Target, a bacterial YgiT-type zinc finger domain protein: MQCPVCGGVMEAGKTSLTLERSMERIIVIKNVPALVCKQCGENFIDISVSKQVEKMVISAEKSGIKLGFLEFDQAA

Starting nanobody, numbered sequentially along its chain: QVQLVETGGGLVQPGGSLRLSCTASGFTSSDLDMTWYRQAPGKQRELVAVIGPLSIYINYTDSVRGRFTISRDNTKNMVYLQMNSLKPEDTAVYYCNVDDSGSWGQGTQVTVSS

Co-folded model of the target and the binder:
């Protein structure tokens, strides 16, 4: 798959996403599956992964977590 | 009861821009997907764009990708659709909907004509 930014080769990899909801509400999700461009370093997360990320953050916030690290889990 | 009010439609020339707004009331939408649909006369309502509660999950129908941008402001309970490079085929009534709930507002008319 070619990178839509620079046309380089995309490789499967992992990335971390930092979600700063406010100064007091920061959640980092680690090991998120992504395609990473070897040429420019841009990463792209598919739609199903992005939806799961939102579910994980929403669930953590509802459980009272304001600051934390989550490991990506497609099945959760 | 969810109530949805769409605003910002109008008449524009091809290549022009409009920004649509959707206000949700009677219900907190901050944890739900918000979707823009459109319906041209004699056609079925079609999905235009969807945005998840954290603005991470975002998708568009192919015909608008690169021209339209969906966004949301949860502090104002609002969702927006920025429409650029408008074409005559974009002419339709535009509706927003929360989590495909089956409740619809009156929509806002967008007409792209020279």
């Amino acid at each position: 798959m070619q990178c839509p930014v620079c046309g380089g080769v995309m490789e499967a990899g992992k990335t971390s996403l930092t979600l700063e909801r406010s100064m007091e509400r920061i959640i980092v999700i680690k090991n998120v599956p992504a395609l990473v461009c070897k040429q420019c370093g841009e990463n792209f997360i598919d739609i199903s992964v992005s939806k799961q990320v939102e579910k994980m953050v929403i669930s953590a916030e509802k459980s009272g977590i304001k600051l934390g690290f989550l490991e990506f889990d497609q099945a959760a | 009861q969810v109530q949805l009010v769409e605003t910002g439609g109008g008449l524009v020339q091809p290549g022009g821009s409009l920004r649509l707004s959707c206000t949700a009331s009677g219900f907190t939408s901050s944890d739900l997907d918000m979707t823009w649909y459109r319906q041209a006369p004699g056609k079925q309502r079609e999905l235009v764009a969807v945005i998840g509660p954290l603005s991470i999950y975002i998708n568009y129908t192919d015909s608008v990708r690169g021209r339209f941008t969906i966004s949301r402001d949860n502090t104002k309970n609002m969702v927006y659709l920025q429409m650029n490079s408008l074409k005559p085929e974009d002419t339709a009534v535009y509706y927003c909907n929360v989590d495909d709930s089956g409740s619809w507002g009156q929509g806002t008319q967008v007409t792209v004509s020279s």

The site combined a helical face of the target, running from I47 to K62, with the strand residues L17, L19, E20 and R21. Every verdict on binding came from a prediction for the interface, and the structures too were computed, not measured.

At the start, binder P53 and L54 in CDR2 lay against target I58, I56 against target L19, and Y57 and N59 against target I47. The binder backbone from 54 to 57 hydrogen-bonded to target E54. In CDR1, D31 formed a salt bridge with target K62, and D33 sat near target E54. All edits were to the binder, each made on the template, the best design up to that point.

## Mutant 1

G52→S/L54→R gave a poorer predicted binder. It had no reliable pose, so its contacts were unknown. In the template, G52 grazed target E54, while L54 packed against target R21, E54, V57 and I58. Arginine may have been ill suited to a partly hydrophobic patch beside another arginine, but the two edits were not separated.

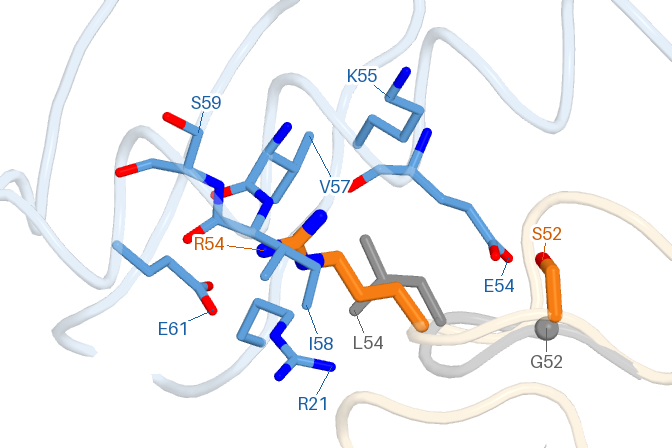
L54→R/G52→S laid onto the template's pose near target R21, E54, V57 and I58, with old side chains gray, new ones orange and target residues blue. These views use one predicted model apiece and draw its polar contacts as dashes; a bond that most other predictions lack is treated as absent in the text.

## Mutant 2

L54→N/Y57→L/G102→S was predicted to be damaging. No dependable pose emerged. The edits made position 54 polar and removed the ring that had rested on target I47, S50 and K51. G102 in CDR3 had no stable contact, so the CDR2 edits were the likelier causes.

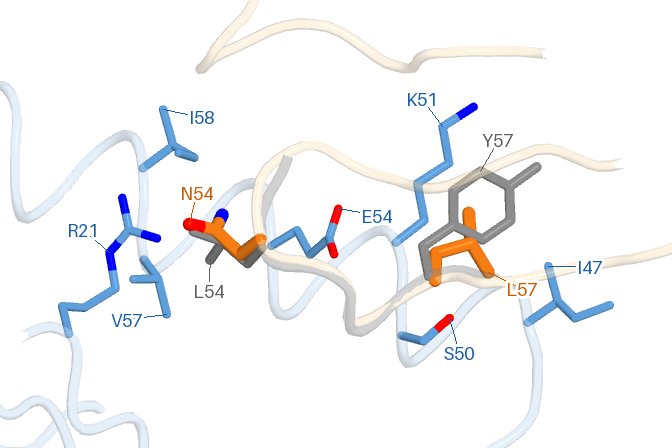
Y57→L/L54→N laid onto the template's pose near target I47, K51, E54 and V57.

## Mutant 3

L54→P/Y57→N was expected to reduce affinity. The model could not place this mutant with confidence. Both edits shrank side chains that had packed on the target helix. Proline also lacks the backbone NH that a carboxylate such as target E54 can accept a hydrogen bond from.

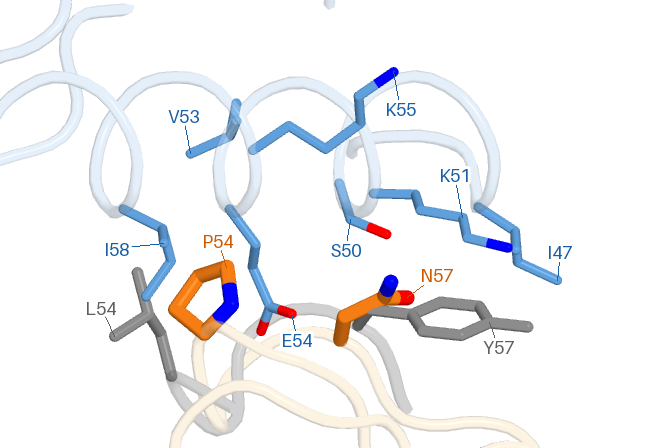
Y57→N/L54→P laid onto the template's pose near target I47, S50, E54 and I58.

## Mutant 4

L54→A alone made a poorer predicted binder. Its pose was also uncertain. Alanine keeps the backbone NH but has only a methyl side chain, which suggested that leucine's reach toward target R21, V57 and I58 mattered in itself.

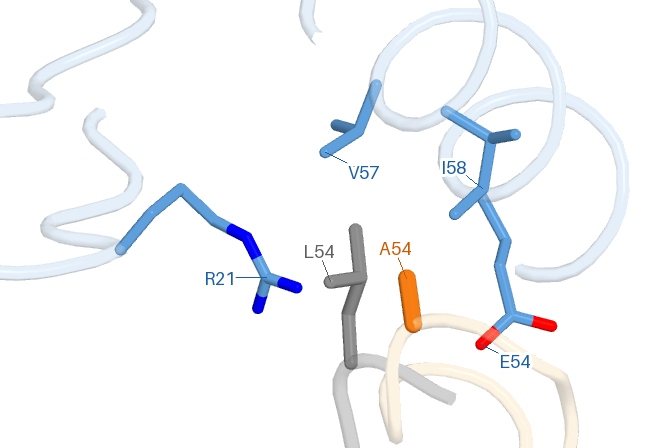
L54→A with target R21, E54, V57 and I58.

## Mutant 5

D33→F/I56→L/D99→E was predicted to be advantageous, and became the template. F33 removed a negative charge near target E54 and packed on target K51, whose long aliphatic stem suits a ring. In CDR3, where D99 had made no lasting contact, the longer E99 formed a salt bridge with the same lysine. L56 exchanged target L19 for V53 while keeping its contacts with target S50 and E54.

Elsewhere, binder L54 picked up target L19, the S30 backbone hydrogen-bonded to target R21, and D31 lost its bridge to target K62. Charge relief and new contacts plausibly both helped, though no edit could take sole credit.

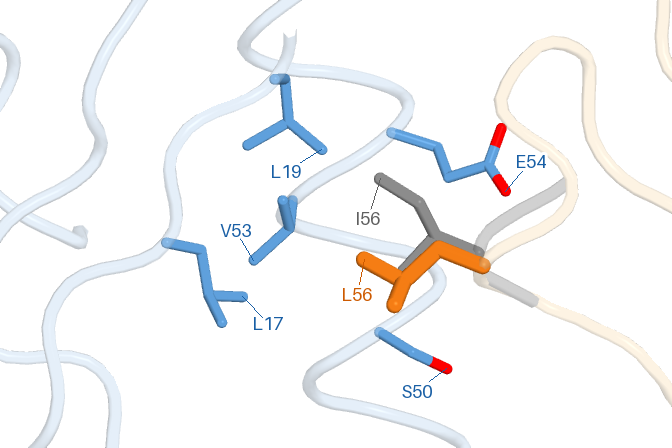
I56→L with target L17, L19, S50, V53 and E54.

## Mutant 6

With D31→Y/S55→R, predicted affinity fell. Y31 packed on target I58 as D31 had, and R55 kept the backbone hydrogen bond to target E54. The larger side chains added no contacts, and the cause of the decline was not evident.

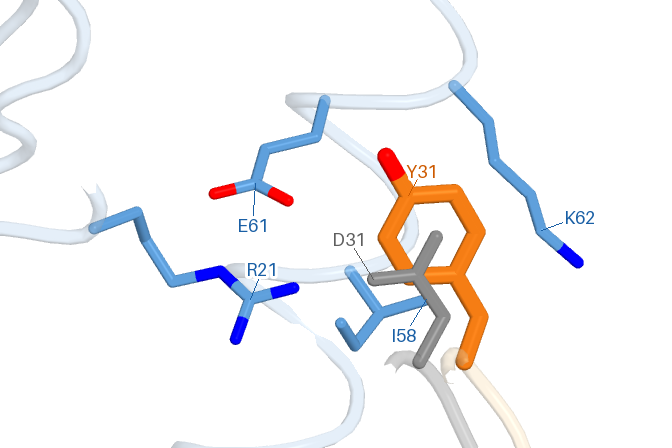
D31→Y with target R21, I58, E61 and K62.

## Mutant 7

S29→I/S55→G produced a better predicted binder and was carried forward. Neither residue at CDR1 position 29 touched the target steadily, and G55 retained serine's backbone bond to target E54. Glycine may have eased the loop's turn around that glutamate, but the contacts at these positions did not explain the gain. In this template, binder D31 again paired with target K62, and F33 also reached target K55.

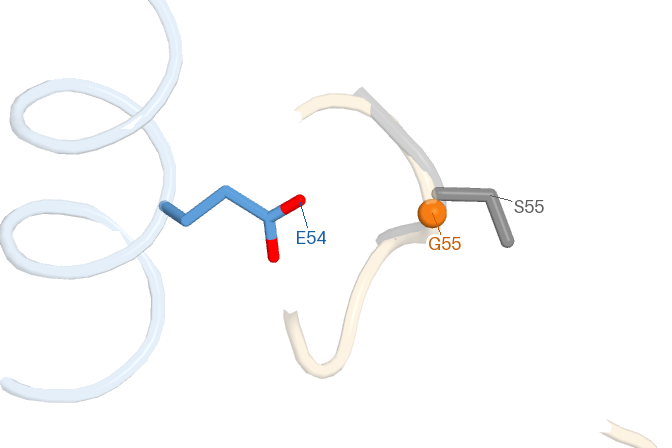
S55→G with target E54.

## Mutant 8

D31→Y/L54→M/I58→N was expected to reduce affinity. Y31 traded the salt bridge to target K62 for packing on target R21 and E61. M54 reproduced leucine's contacts, and binder position 58 still only brushed target I47. Binder Y57 gained target S50, but F33 lost target K55 and E99 lost its bridge to target K51. The weaker engagement of the target's lysines may have outweighed the added packing.

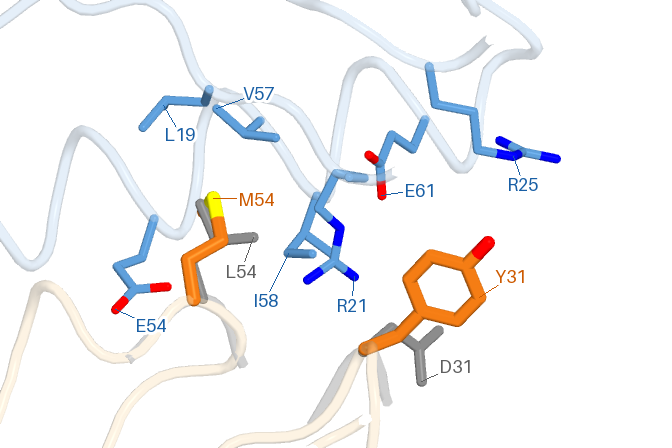
L54→M/D31→Y with target L19, R21, E54, V57, I58 and E61.

## Mutant 9

F33→L/I58→S was predicted to be severely damaging. No credible pose remained. F33 had lain against target K51 and K55, and leucine offers those stems less flat surface. Binder I58 had scarcely met the target, although serine there might have unsettled the nanobody's own strand.

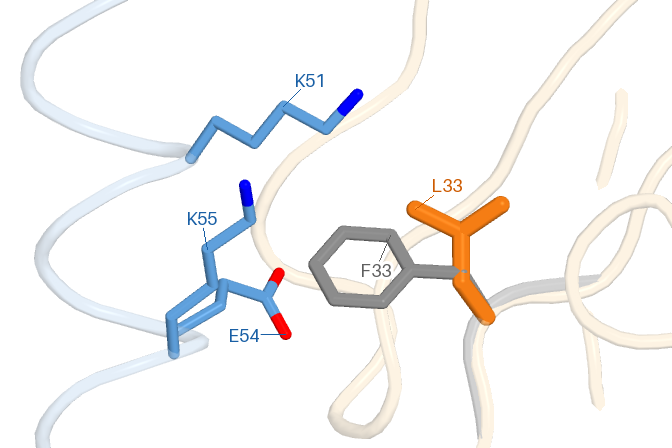
F33→L laid onto the template's pose near target K51, E54 and K55.

## Mutant 10

F33→A/G52→I/L54→Q made a far poorer predicted binder. Its placement was unresolved. The edits removed the ring from target K51 and K55, added a branched side chain close to target E54, and brought a polar amide to the patch at target L19 and V57. Any of these could have contributed.

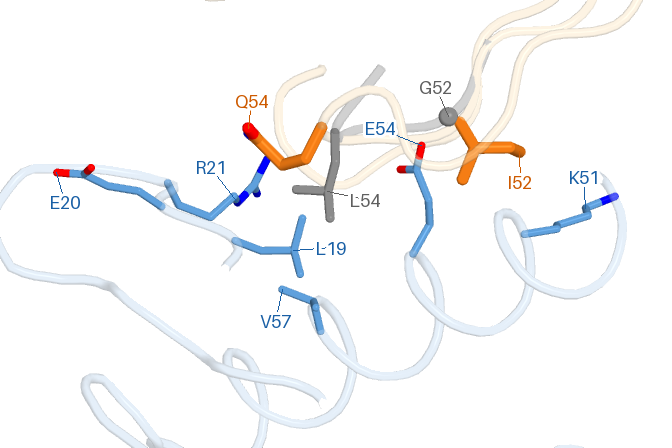
L54→Q/G52→I laid onto the template's pose near target L19, R21, E54 and V57.

## Mutant 11

L54→F was expected to enhance affinity, and this mutant became the template. F54 kept leucine's packing on target L19, R21, E54 and V57, along with the backbone bond, and added target I58. Binder Y57 also gained target S50. The broader ring appeared to cover the hydrophobic patch between strand and helix more fully, consistent with the decline seen with alanine.

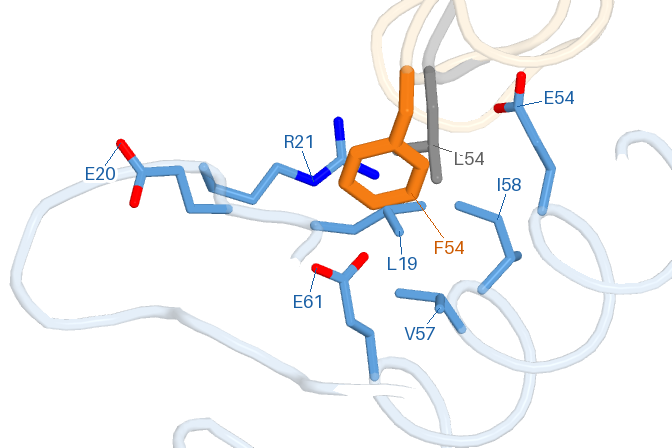
L54→F with target L19, R21, E54, V57 and I58.

## Mutant 12

For D31→W/F54→G/L56→N, the predicted loss of affinity was large. The mutant had no trustworthy pose. It gave up the charge that paired with target K62, the ring between strand and helix, and the leucine against target V53. Stripping hydrophobic surface from two CDR2 positions probably accounted for much of the loss.

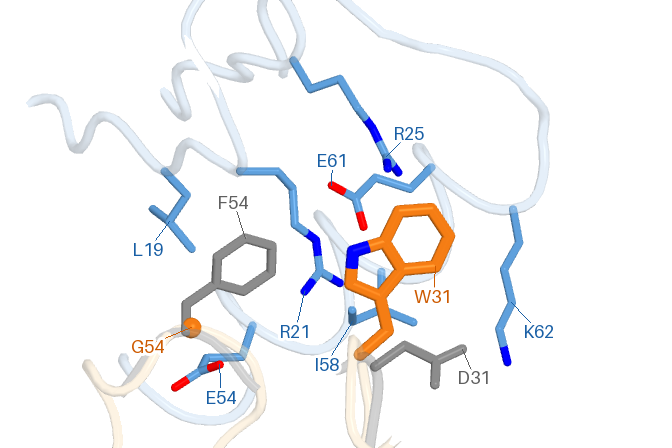
D31→W/F54→G laid onto the template's pose near target L19, R21, I58 and K62.

## Mutant 13

I58→V was predicted to be tolerated, with essentially no change, and the template was kept. Both side chains only skimmed target I47, so one carbon fewer apparently mattered little. Binder D31 lost its salt bridge to target K62 without evident cost, suggesting that this pair was dispensable.

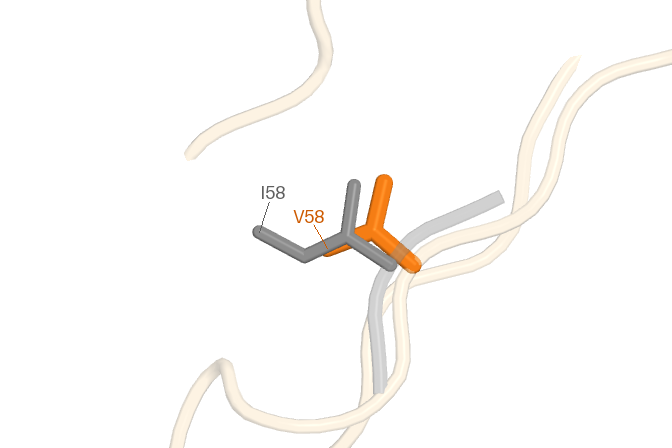
I58→V, with no target residue near enough to be drawn.

## Mutant 14

F33→W/G55→R/Y57→F yielded a poorer predicted binder. It adopted a different pose. W33 left target K51 and K55 for V57 and I58, while F57 moved from target I47, K51 and E54 toward L19 and V53. Neither R55 nor F57 retained a backbone bond to target E54. With the whole binder shifted, the result said little about tyrosine's hydroxyl alone.

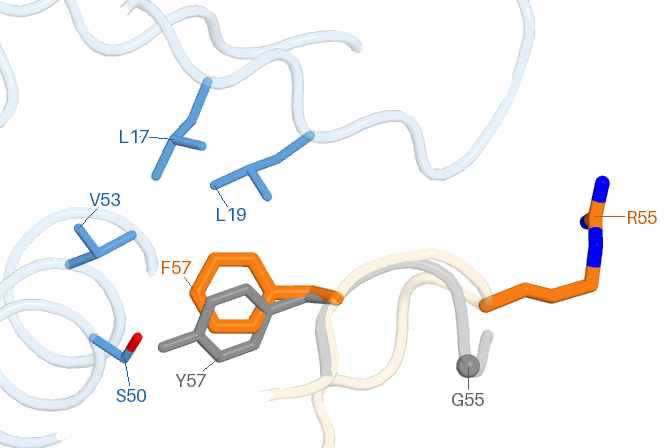
Y57→F/G55→R near target L17, L19, S50 and V53, with the old binder laid onto the new pose.

## Mutant 15

E99→S was expected to reduce affinity. Short, neutral serine made no persistent contact where glutamate had paired with target K51. This single edit supported a real contribution from the CDR3 salt bridge. Since the original aspartate had not formed it either, length seemed to matter along with charge.

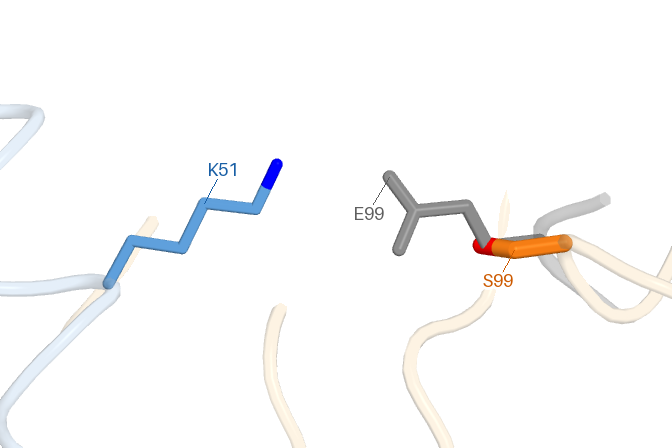
E99→S with target K51.

## Mutant 16

D31→G was predicted to be damaging. Glycine lost the salt bridge to target K62 and only grazed target R21 and I58, while binder Y57 lost target S50. Because mutant 13 had shed the same bridge harmlessly, added flexibility in CDR1 or the loss of a nearby negative charge may also have played a part.

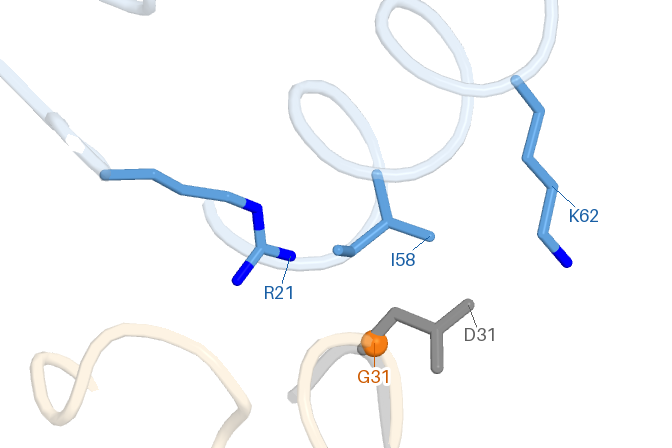
D31→G with target R21, I58 and K62.

## Mutant 17

Y57→L on its own gave a much poorer predicted binder. The model found no convincing pose. Tyrosine had spanned target I47, S50, K51 and E54, with its backbone bonded to E54. Leucine could in principle keep that bond, so hydrophobicity alone seemed insufficient, and this stretch of helix probably needed tyrosine's size and flat shape.

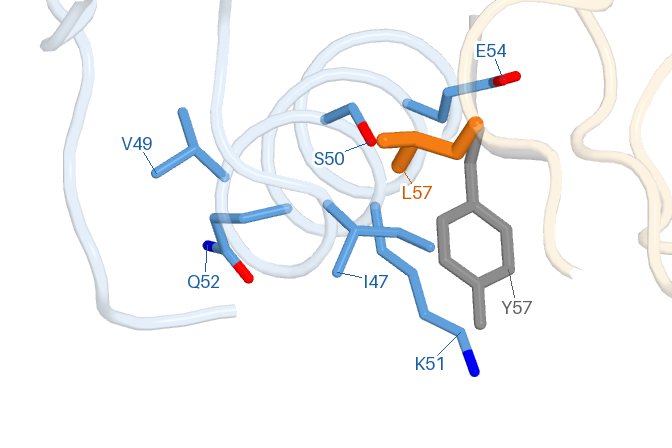
Y57→L laid onto the template's pose near target I47, S50, K51 and E54.

## Mutant 18

G52→A lowered the predicted affinity. Alanine packed on target E54, which glycine had only brushed, but neighboring contacts suffered. Binder P53 lost target E54, F33 lost target K55, and D31 lost its bridge to target K62. Even a methyl group seemed to crowd the loop's fit, in line with the poorer mutants carrying serine or isoleucine here.

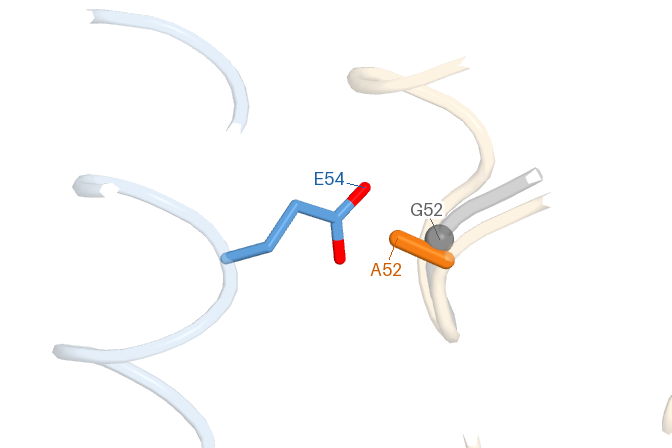
G52→A with target E54.

## Mutant 19

L56→F/Y57→P was predicted to be highly damaging. No pose could be assigned with confidence. Proline removed both the ring and the backbone NH at 57, while phenylalanine added bulk where L56 had fitted against target S50, V53 and E54. Given mutant 17, losing tyrosine could have sufficed, leaving the effect of F56 unknown.

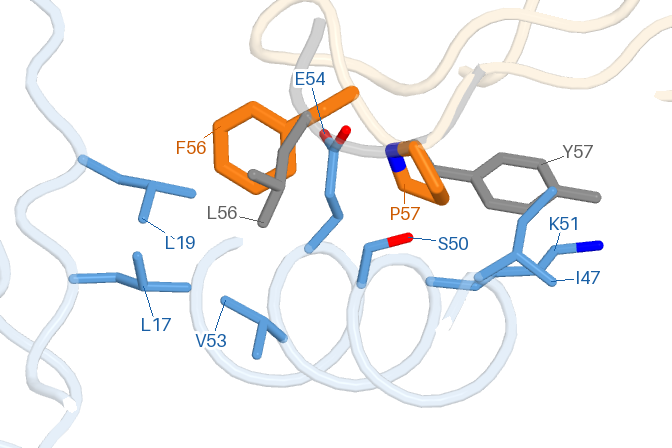
Y57→P/L56→F laid onto the template's pose near target I47, S50, K51, V53 and E54.

## The design and its target

The best design overall was mutant 11, carrying S29→I/D33→F/L54→F/S55→G/I56→L/D99→E. It was a far better predicted binder than the starting nanobody, although its modelled interface was only moderately confident.

Final sequence: QVQLVETGGGLVQPGGSLRLSCTASGFTISDLFMTWYRQAPGKQRELVAVIGPFGLYINYTDSVRGRFTISRDNTKNMVYLQMNSLKPEDTAVYYCNVEDSGSWGQGTQVTVSS

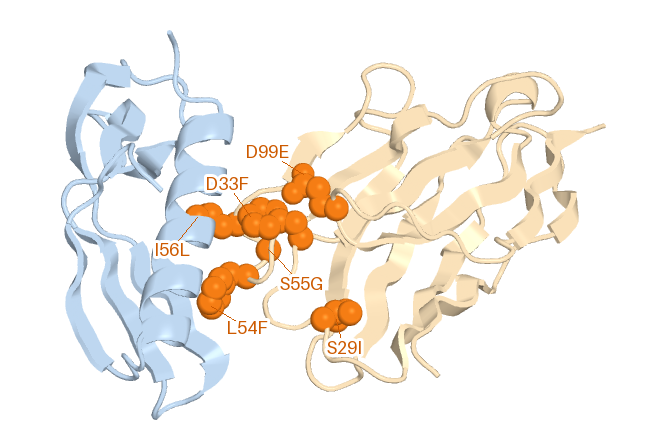
The whole final complex, with the target pale blue, the binder pale orange and the side chains that differ from the start as orange spheres.

The predictions favored a CDR2 loop whose backbone, from 54 to 57, hydrogen-bonded to target E54, with a ring at each end. Binder F54 covered the patch at target L19, R21, V57 and I58, and Y57 lay along target I47, S50 and K51. Single edits supported both choices. Glycine was preferred at binder position 52, while G55 and L56 came from successful combinations and were never tested alone.

Around target K51, the predictions favored a long acidic side chain at binder position 99 and, less directly, phenylalanine at 33 in place of an acid near target E54. Aspartate was worth keeping at binder position 31, though its bridge to target K62 came and went, and position 58 accepted valine as readily as isoleucine.

The clearest things to avoid were a small side chain at binder position 54, an aliphatic replacement for Y57, added bulk at 52 and loss of the acid at 99. Polar residues at 54, proline at 54 or 57, arginine at 55 and aromatics at 31 appeared only in poorer predicted binders, but always alongside other edits.